Side-chain choices in a minibinder for a plant RNA polymerase subunit

The target is a DNA-directed RNA polymerase subunit from flowering plants (Mesangiospermae), and the sequence used here may be one domain of it. The site of interest is built from several strands, a helix and neighbouring loops, and it presents a mixture of nonpolar, polar and charged side chains.

Target sequence: MEGLKVSDANLVVYVHPSKSNKVPQAVLRELSSLLFRFNESFDGVVLAYDVQIQDKIAKILPGFHPYFGVKLKAKLLLFAPKPNMLLEGKVVKLTERSIHVIVLGFSSAIITVEDIREDFNHKIKHGDELFASRSQKRHVIKVGTMIRFLVKSFDEERLHISGSLLPANTGSIRWLARHSEDFSVSDRSTRKRSESEGELVGGETYSLNNDHQIKKSKKHRIRE

The starting design is a helical minibinder of 63 residues: MDKEFYKLYKELRRLLAEYLVSVENGSPKTEELKQKVEDTLYEMEKYEDYEKILKGEGFPDLN

Backbone model:
Amino acid sequence: MEGLKVSDANLVVYVHPSKSNKVPQAVLRELSSLLFRFNESFDGVVLAYDVQIQDKIAKILPGFHPYFGVKLKAKLLLFAPKPNMLLEGKVVKLTERSIHVIVLGFSSAIITVEDIREDFNHKIKHGDELFASRSQKRHVIKVGTMIRFLVKSFDEERLHISGSLLPANTGSIRWLARHSEDFSVSDRSTRKRSESEGELVGGETYSLNNDHQIKKSKKHRIRE
Amino acid sequence: MDKEFYKLYKELRRLLAEYLVSVENGSPKTEELKQKVEDTLYEMEKYEDYEKILKGEGFPDLN
């Protein structure tokens, strides 16, 4: 994950002179109007702010500008999902054609069947729909499962995400964690040797593992 | 507006502000705060008022 970021911003809030003794309140009112909205200037959904008033501009401009500007330095917490990010969310609905996910409790993600790995088969067990992997034992996705998925796109107006479960590092977070633990146990010495390489060599690790048939720790699927 | 939803919204704003500070400081509380935010959002999801936030209509000025 991270669809969350902190950004620095310099802002100007215009305050009517009649409110000059309530500048902090006026500033907070204006900033609160940004909450939970996508903002093109910040390229994200504003979730929180932390502001400092930099300067009280004492000048009242003549003419049609009765307002004065208040300069602010702000830190903004933004939700900014981008293509190729890995996000995490809870499955709230699942059909043969799609998986519906809630991210952070408010942003919807949909993963259509075209974006689900072929080894996942839709099944119905005791009235409950699920996707289960043919090749990865006990890799099950159902309503309530926490999943990691790849972002394909983000609809800024609707706060909707199009996601994918095609990458091998996507799926049930619980299942992914168990396999990381399994690999960690069986590859502990190898993992220490590759710690300097691990973050950089995802492809190299992939190449070594695939070419050399490290079956015991890699899949367990074959033996289970 | 539902009184319980308003309480949840105020709690959410408080938690998000704490989360922002926690991330900046590298606090060990960051993950706990993230979980509290998610729990609060999950409860808010049950209310019709929540759809107004998602549509970008925002909240009326409450202060």

All structures and binding effects described here come from computation, and only experiments could confirm them. Each candidate is made from the best design so far and compared with it.

The first candidate carries R13Q, in the binder's first helix, and comes out behind in the prediction. The mutation trades a long, positive side chain for a shorter, neutral one. Neither the starting design nor this variant can be placed reliably on the target, so there are no contacts to explain the difference. R13 stays.

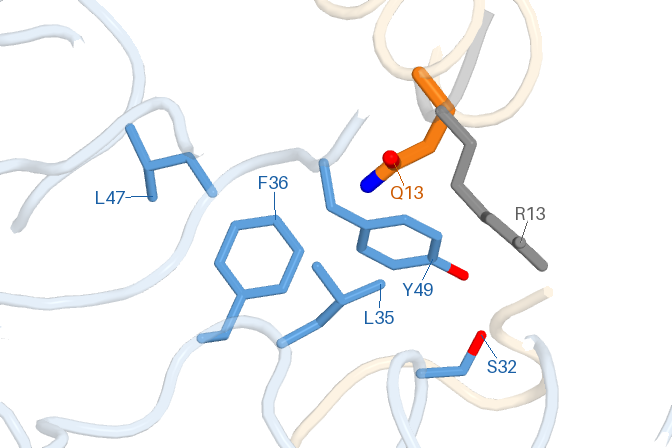
Binder mutation R13Q, with the old side chain in gray, the new one in orange, and target residues S32, L35, F36, L47 and Y49 in blue. Only one of the repeated predictions is pictured each time, with dashes for its possible hydrogen bonds; the discussion ignores those that don't recur across predictions.

The next candidate combines K34Y/G56Y, and the predicted effect is negative. Tyrosines replace a lysine in the second helix and a glycine in a loop. The binding arrangement remains uncertain, and because the mutations arrive together, neither can be blamed alone. Both are dropped.

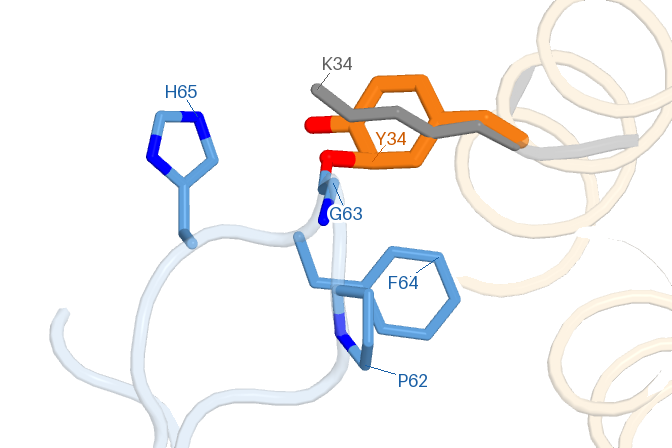
Binder mutation K34Y, shown with target residues P62, G63, F64 and H65.

Y50F, in the third helix, is predicted to be advantageous. The binder now takes a well-defined position, with F50 resting against target F36 and F106. Phenylalanine is tyrosine without the hydroxyl, and a hydroxyl is costly to bury unless it finds a hydrogen-bond partner. A reasonable inference is that this aromatic patch prefers a wholly nonpolar ring. The Y50F variant becomes the best design so far.

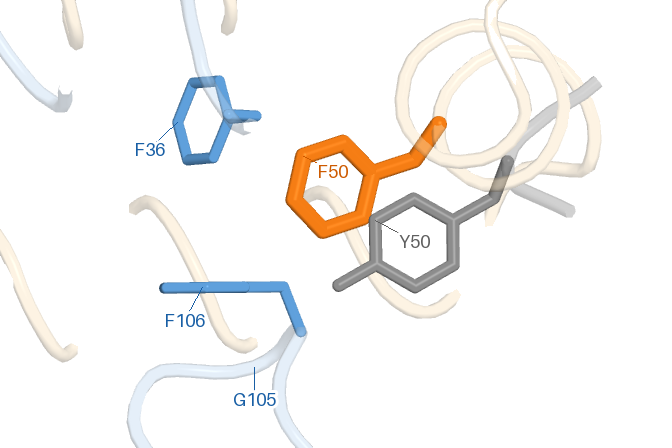
Binder mutation Y50F beside target F36, G105 and F106.

Y42Q, in the second helix, is expected to hurt badly. In the best design so far, binder Y42 lies against target K90, I102 and G105 and forms a hydrogen bond to the backbone of I102. With glutamine, the binder's placement becomes uncertain. Glutamine can form hydrogen bonds too, but it probably lacks the reach and the broad, flat surface that let tyrosine bond and pack at once.

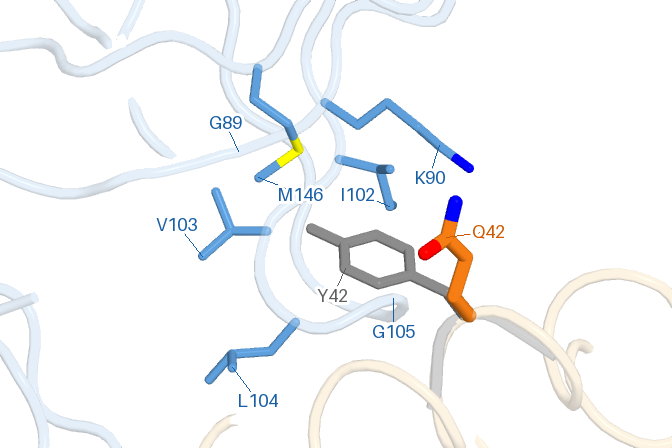
Binder mutation Y42Q, with target K90, the stretch from I102 to G105, and M146.

With R13K, the design comes out behind in the prediction. Binder R13 touches target L35 and hydrogen-bonds to target Y49, whereas the lysine variant has no dependable bound arrangement. Lysine preserves the positive charge, so charge alone seems insufficient. Arginine's extra length and its flat guanidinium group, which donates hydrogen bonds in several directions, may be what matters.

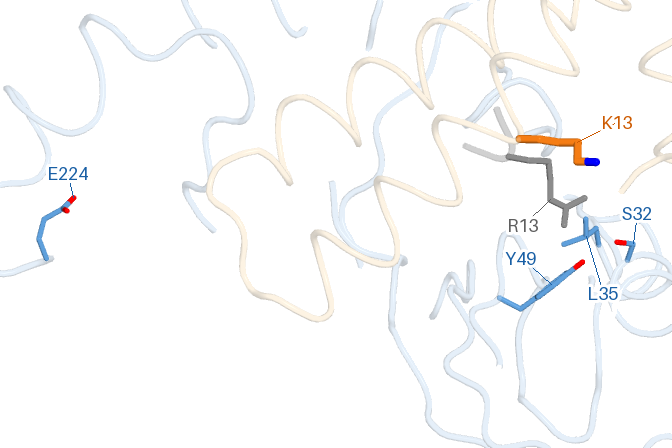
Binder mutation R13K among target S32, L35, Y49 and E224.

R13Q returns, now in the presence of F50, and its predicted effect is again negative. This time there is an interface to reason from: glutamine may be too short to reproduce arginine's contacts with target L35 and Y49. The variant itself cannot be positioned with confidence, so that reading rests on the old contacts.

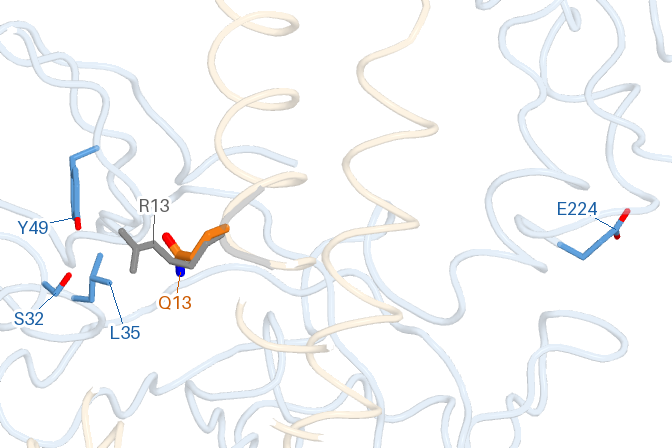
Binder mutation R13Q, with target S32, L35, Y49 and E224.

Y42E is predicted to be strongly damaging, and it leaves the complex poorly defined. One might expect glutamate to pair with target K90, which the tyrosine touches. However, glutamate has no ring to lay against target I102 and G105, and its charged side chain cannot donate a hydrogen bond. A nearby opposite charge appears to be poor compensation for the tyrosine's fit.

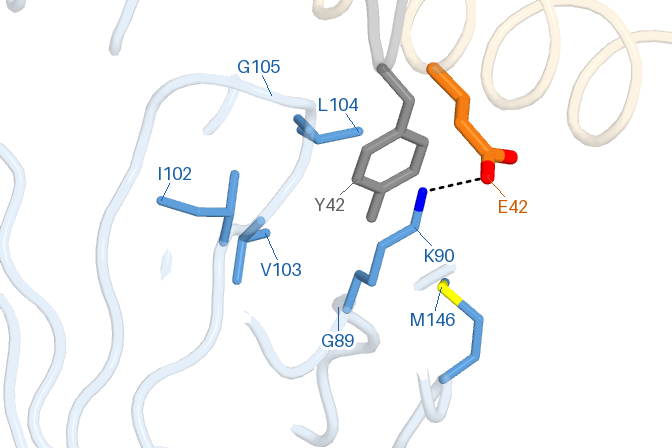
Binder mutation Y42E near target K90, I102, V103, L104 and G105.

R14N, in the first helix, comes out far behind in the prediction. Binder R14 has no consistent contact with the target, yet the asparagine variant loses its clear placement, so the contacts do not explain the result. Asparagine is less favorable in helices than arginine, and the mutation also removes a charge, so an effect on the binder's own structure is one possibility.

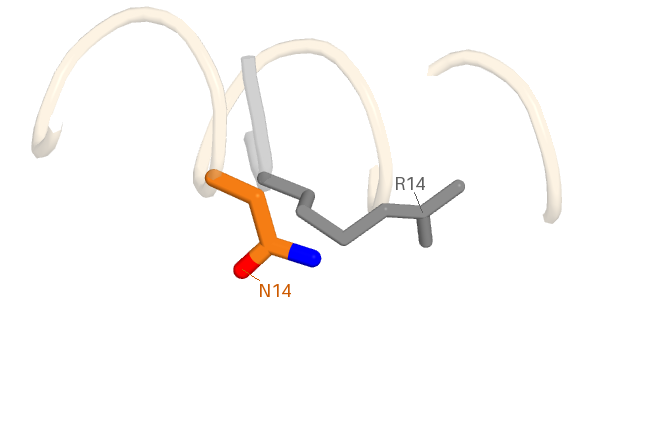
Binder mutation R14N, with no target residue close enough to be drawn.

For R13E, the predicted effect is strongly negative. The arginine that meets target L35 and Y49 gives way to a shorter side chain of opposite charge, and no reliable complex emerges. The penalty exceeds that of lysine or glutamine, which suggests that negative charge adds a cost of its own, perhaps through repulsion from nearby target E224.

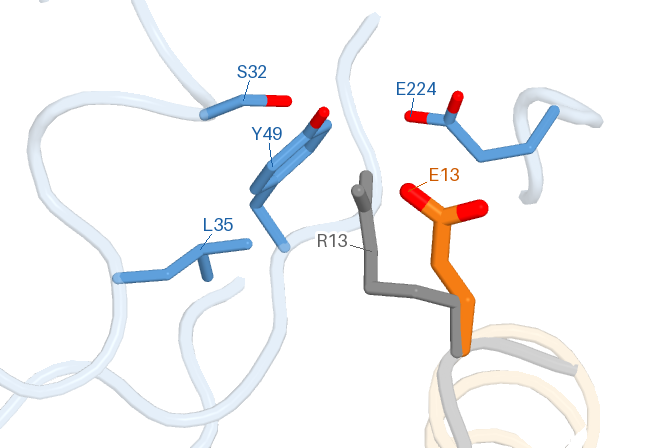
Binder mutation R13E, shown with target S32, L35, Y49 and E224.

E38D, in the second helix, is expected to hurt a great deal. Binder E38 leans on target L104, while the aspartate variant has no settled position. The charge is unchanged, but the side chain loses a methylene group. The nonpolar stem of glutamate may be what the leucine uses, and aspartate's weaker tendency to form helices could add to the loss.

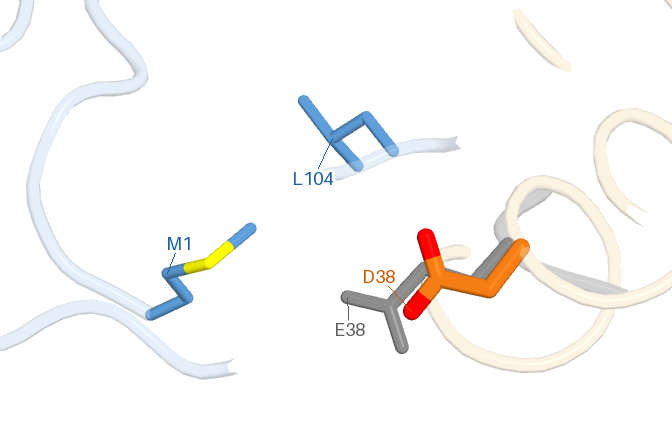
Binder mutation E38D beside target M1 and L104.

R13N is predicted to be damaging. Asparagine is polar but probably too short to stand in for arginine at target L35 and Y49, and the way this variant binds is unresolved. Positive, neutral and negative replacements have all fallen short here, which points to arginine's particular shape and bonding. The best design so far still carries only Y50F.

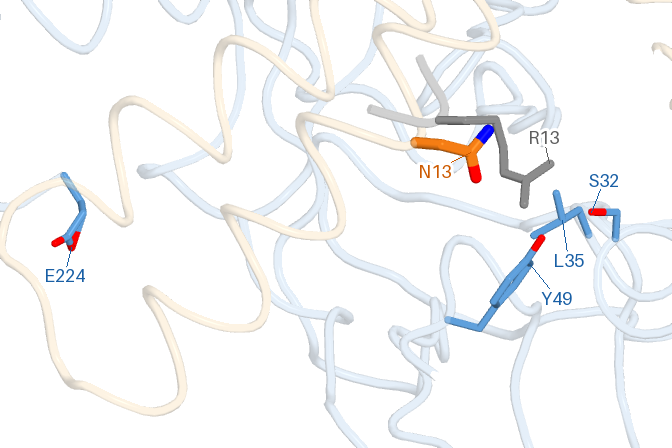
Binder mutation R13N among target S32, L35, Y49 and E224.

Y42R comes out behind in the prediction, though less severely than Y42Q or Y42E. Arginine's length and flat tip may imitate part of a tyrosine, but it also brings positive charge toward target K90. The variant yields no trustworthy arrangement to inspect. All three replacements remove the aromatic ring that lies along target K90, I102 and G105, and that is the likeliest common cause.

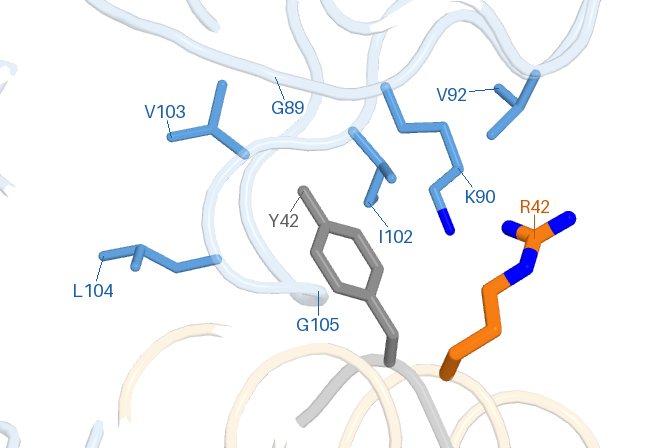
Binder mutation Y42R, with target K90, V92 and the stretch from I102 to G105.

L16G, in the first helix, comes out far ahead in the prediction. Binder L16 sits against target L47, whereas G16 only grazes target A48. Elsewhere, binder Y42 gains contact with target V103, binder R13 loses contact with target L35, and the salt bridge from binder E24 to target K75 disappears.

Removing a nonpolar contact and putting glycine in a helix are both usually costly, and the contacts alone do not account for so large a gain. One interpretation is that leucine is too bulky here, and that its removal lets the helices settle differently against the target. L16G is carried forward with Y50F.

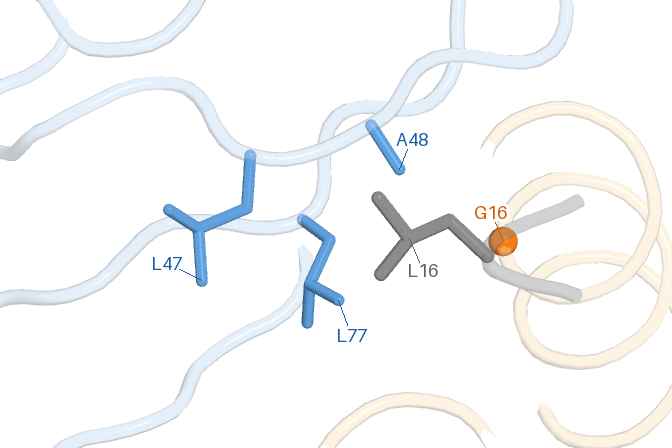
Binder mutation L16G beside target L47, A48 and L77.

The pair L12N/E38I is expected to help. In the first helix, binder L12 touches target F36, while N12 has no lasting contact. In the second, I38 keeps the contact with target L104 and also reaches target L4. Binder Y19 now meets target V6. Binder R13 regains target L35 and hydrogen-bonds to the backbone of target L47, giving up its hydrogen bonds to target S32 and Y49 and its packing on Y49.

An isoleucine between target leucines makes chemical sense, and it agrees with the idea that aspartate offers too little nonpolar surface at position 38. Still, neither mutation is tested alone, so the credit belongs to the pair. Both join the best design so far.

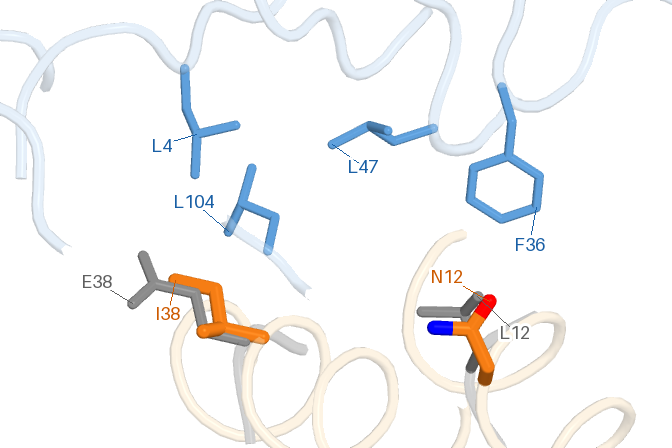
Binder mutations L12N/E38I, with target L4, F36, L47 and L104.

L54I, in the third helix, is predicted to be tolerated, with essentially no change. Both isomers pack against target F36 and F106, and both keep a hydrogen bond to target R37, which comes from the binder's backbone. Binder N63 loses its contact with target Q25 at no evident cost. With no gain predicted, L54 stays.

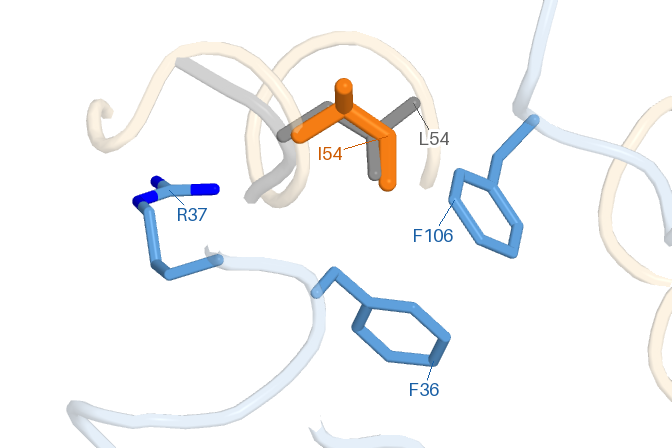
Binder mutation L54I beside target F36, R37 and F106.

The best design overall carries L12N/L16G/E38I/Y50F. It comes out far ahead of the starting design in the prediction, and its interface is modelled with confidence.

Final sequence: MDKEFYKLYKENRRLGAEYLVSVENGSPKTEELKQKVIDTLYEMEKYEDFEKILKGEGFPDLN

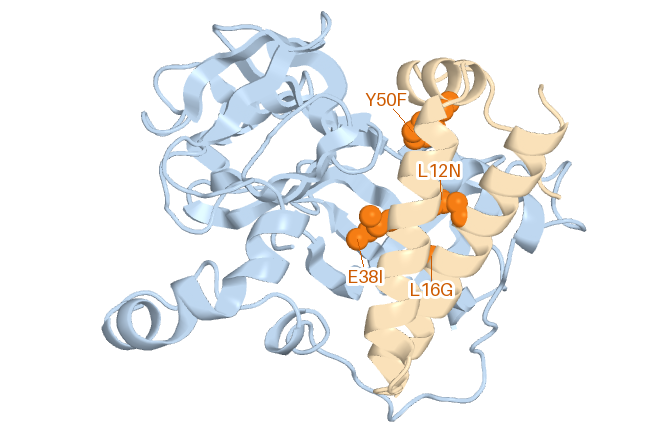
The whole final complex, with the target in pale blue, the binder in pale orange, and the side chains that differ from the start as orange spheres.

For this target, the predictions favor nonpolar cover over F36 and F106. Binder F50 and L54 provide it, with L41 and I53 also meeting target F36. Position 50 does better with phenylalanine than tyrosine, while position 54 accepts leucine or isoleucine. The predictions also favor tyrosine at binder position 42, packed along target K90 and I102 to G105 and hydrogen-bonded to the backbone there. At binder position 13 they favor arginine, which in the final model touches target L35, bonds to the backbone of target L47 and forms a salt bridge with target E224.

Glycine is preferred to leucine at binder position 16, and isoleucine at 38, facing target L4 and L104, is favored in combination with asparagine at 12. Binder Y19, L20 and V23 gather around target V6, and salt bridges join binder E24 to target R221 and binder D61 to target R29, although no candidate tests these positions. The changes to avoid, by these predictions, are polar or charged substitutes for Y42, shorter substitutes for R13 (especially an acidic one), aspartate at 38, and asparagine at 14, a position that appears to matter even without steady contact with the target.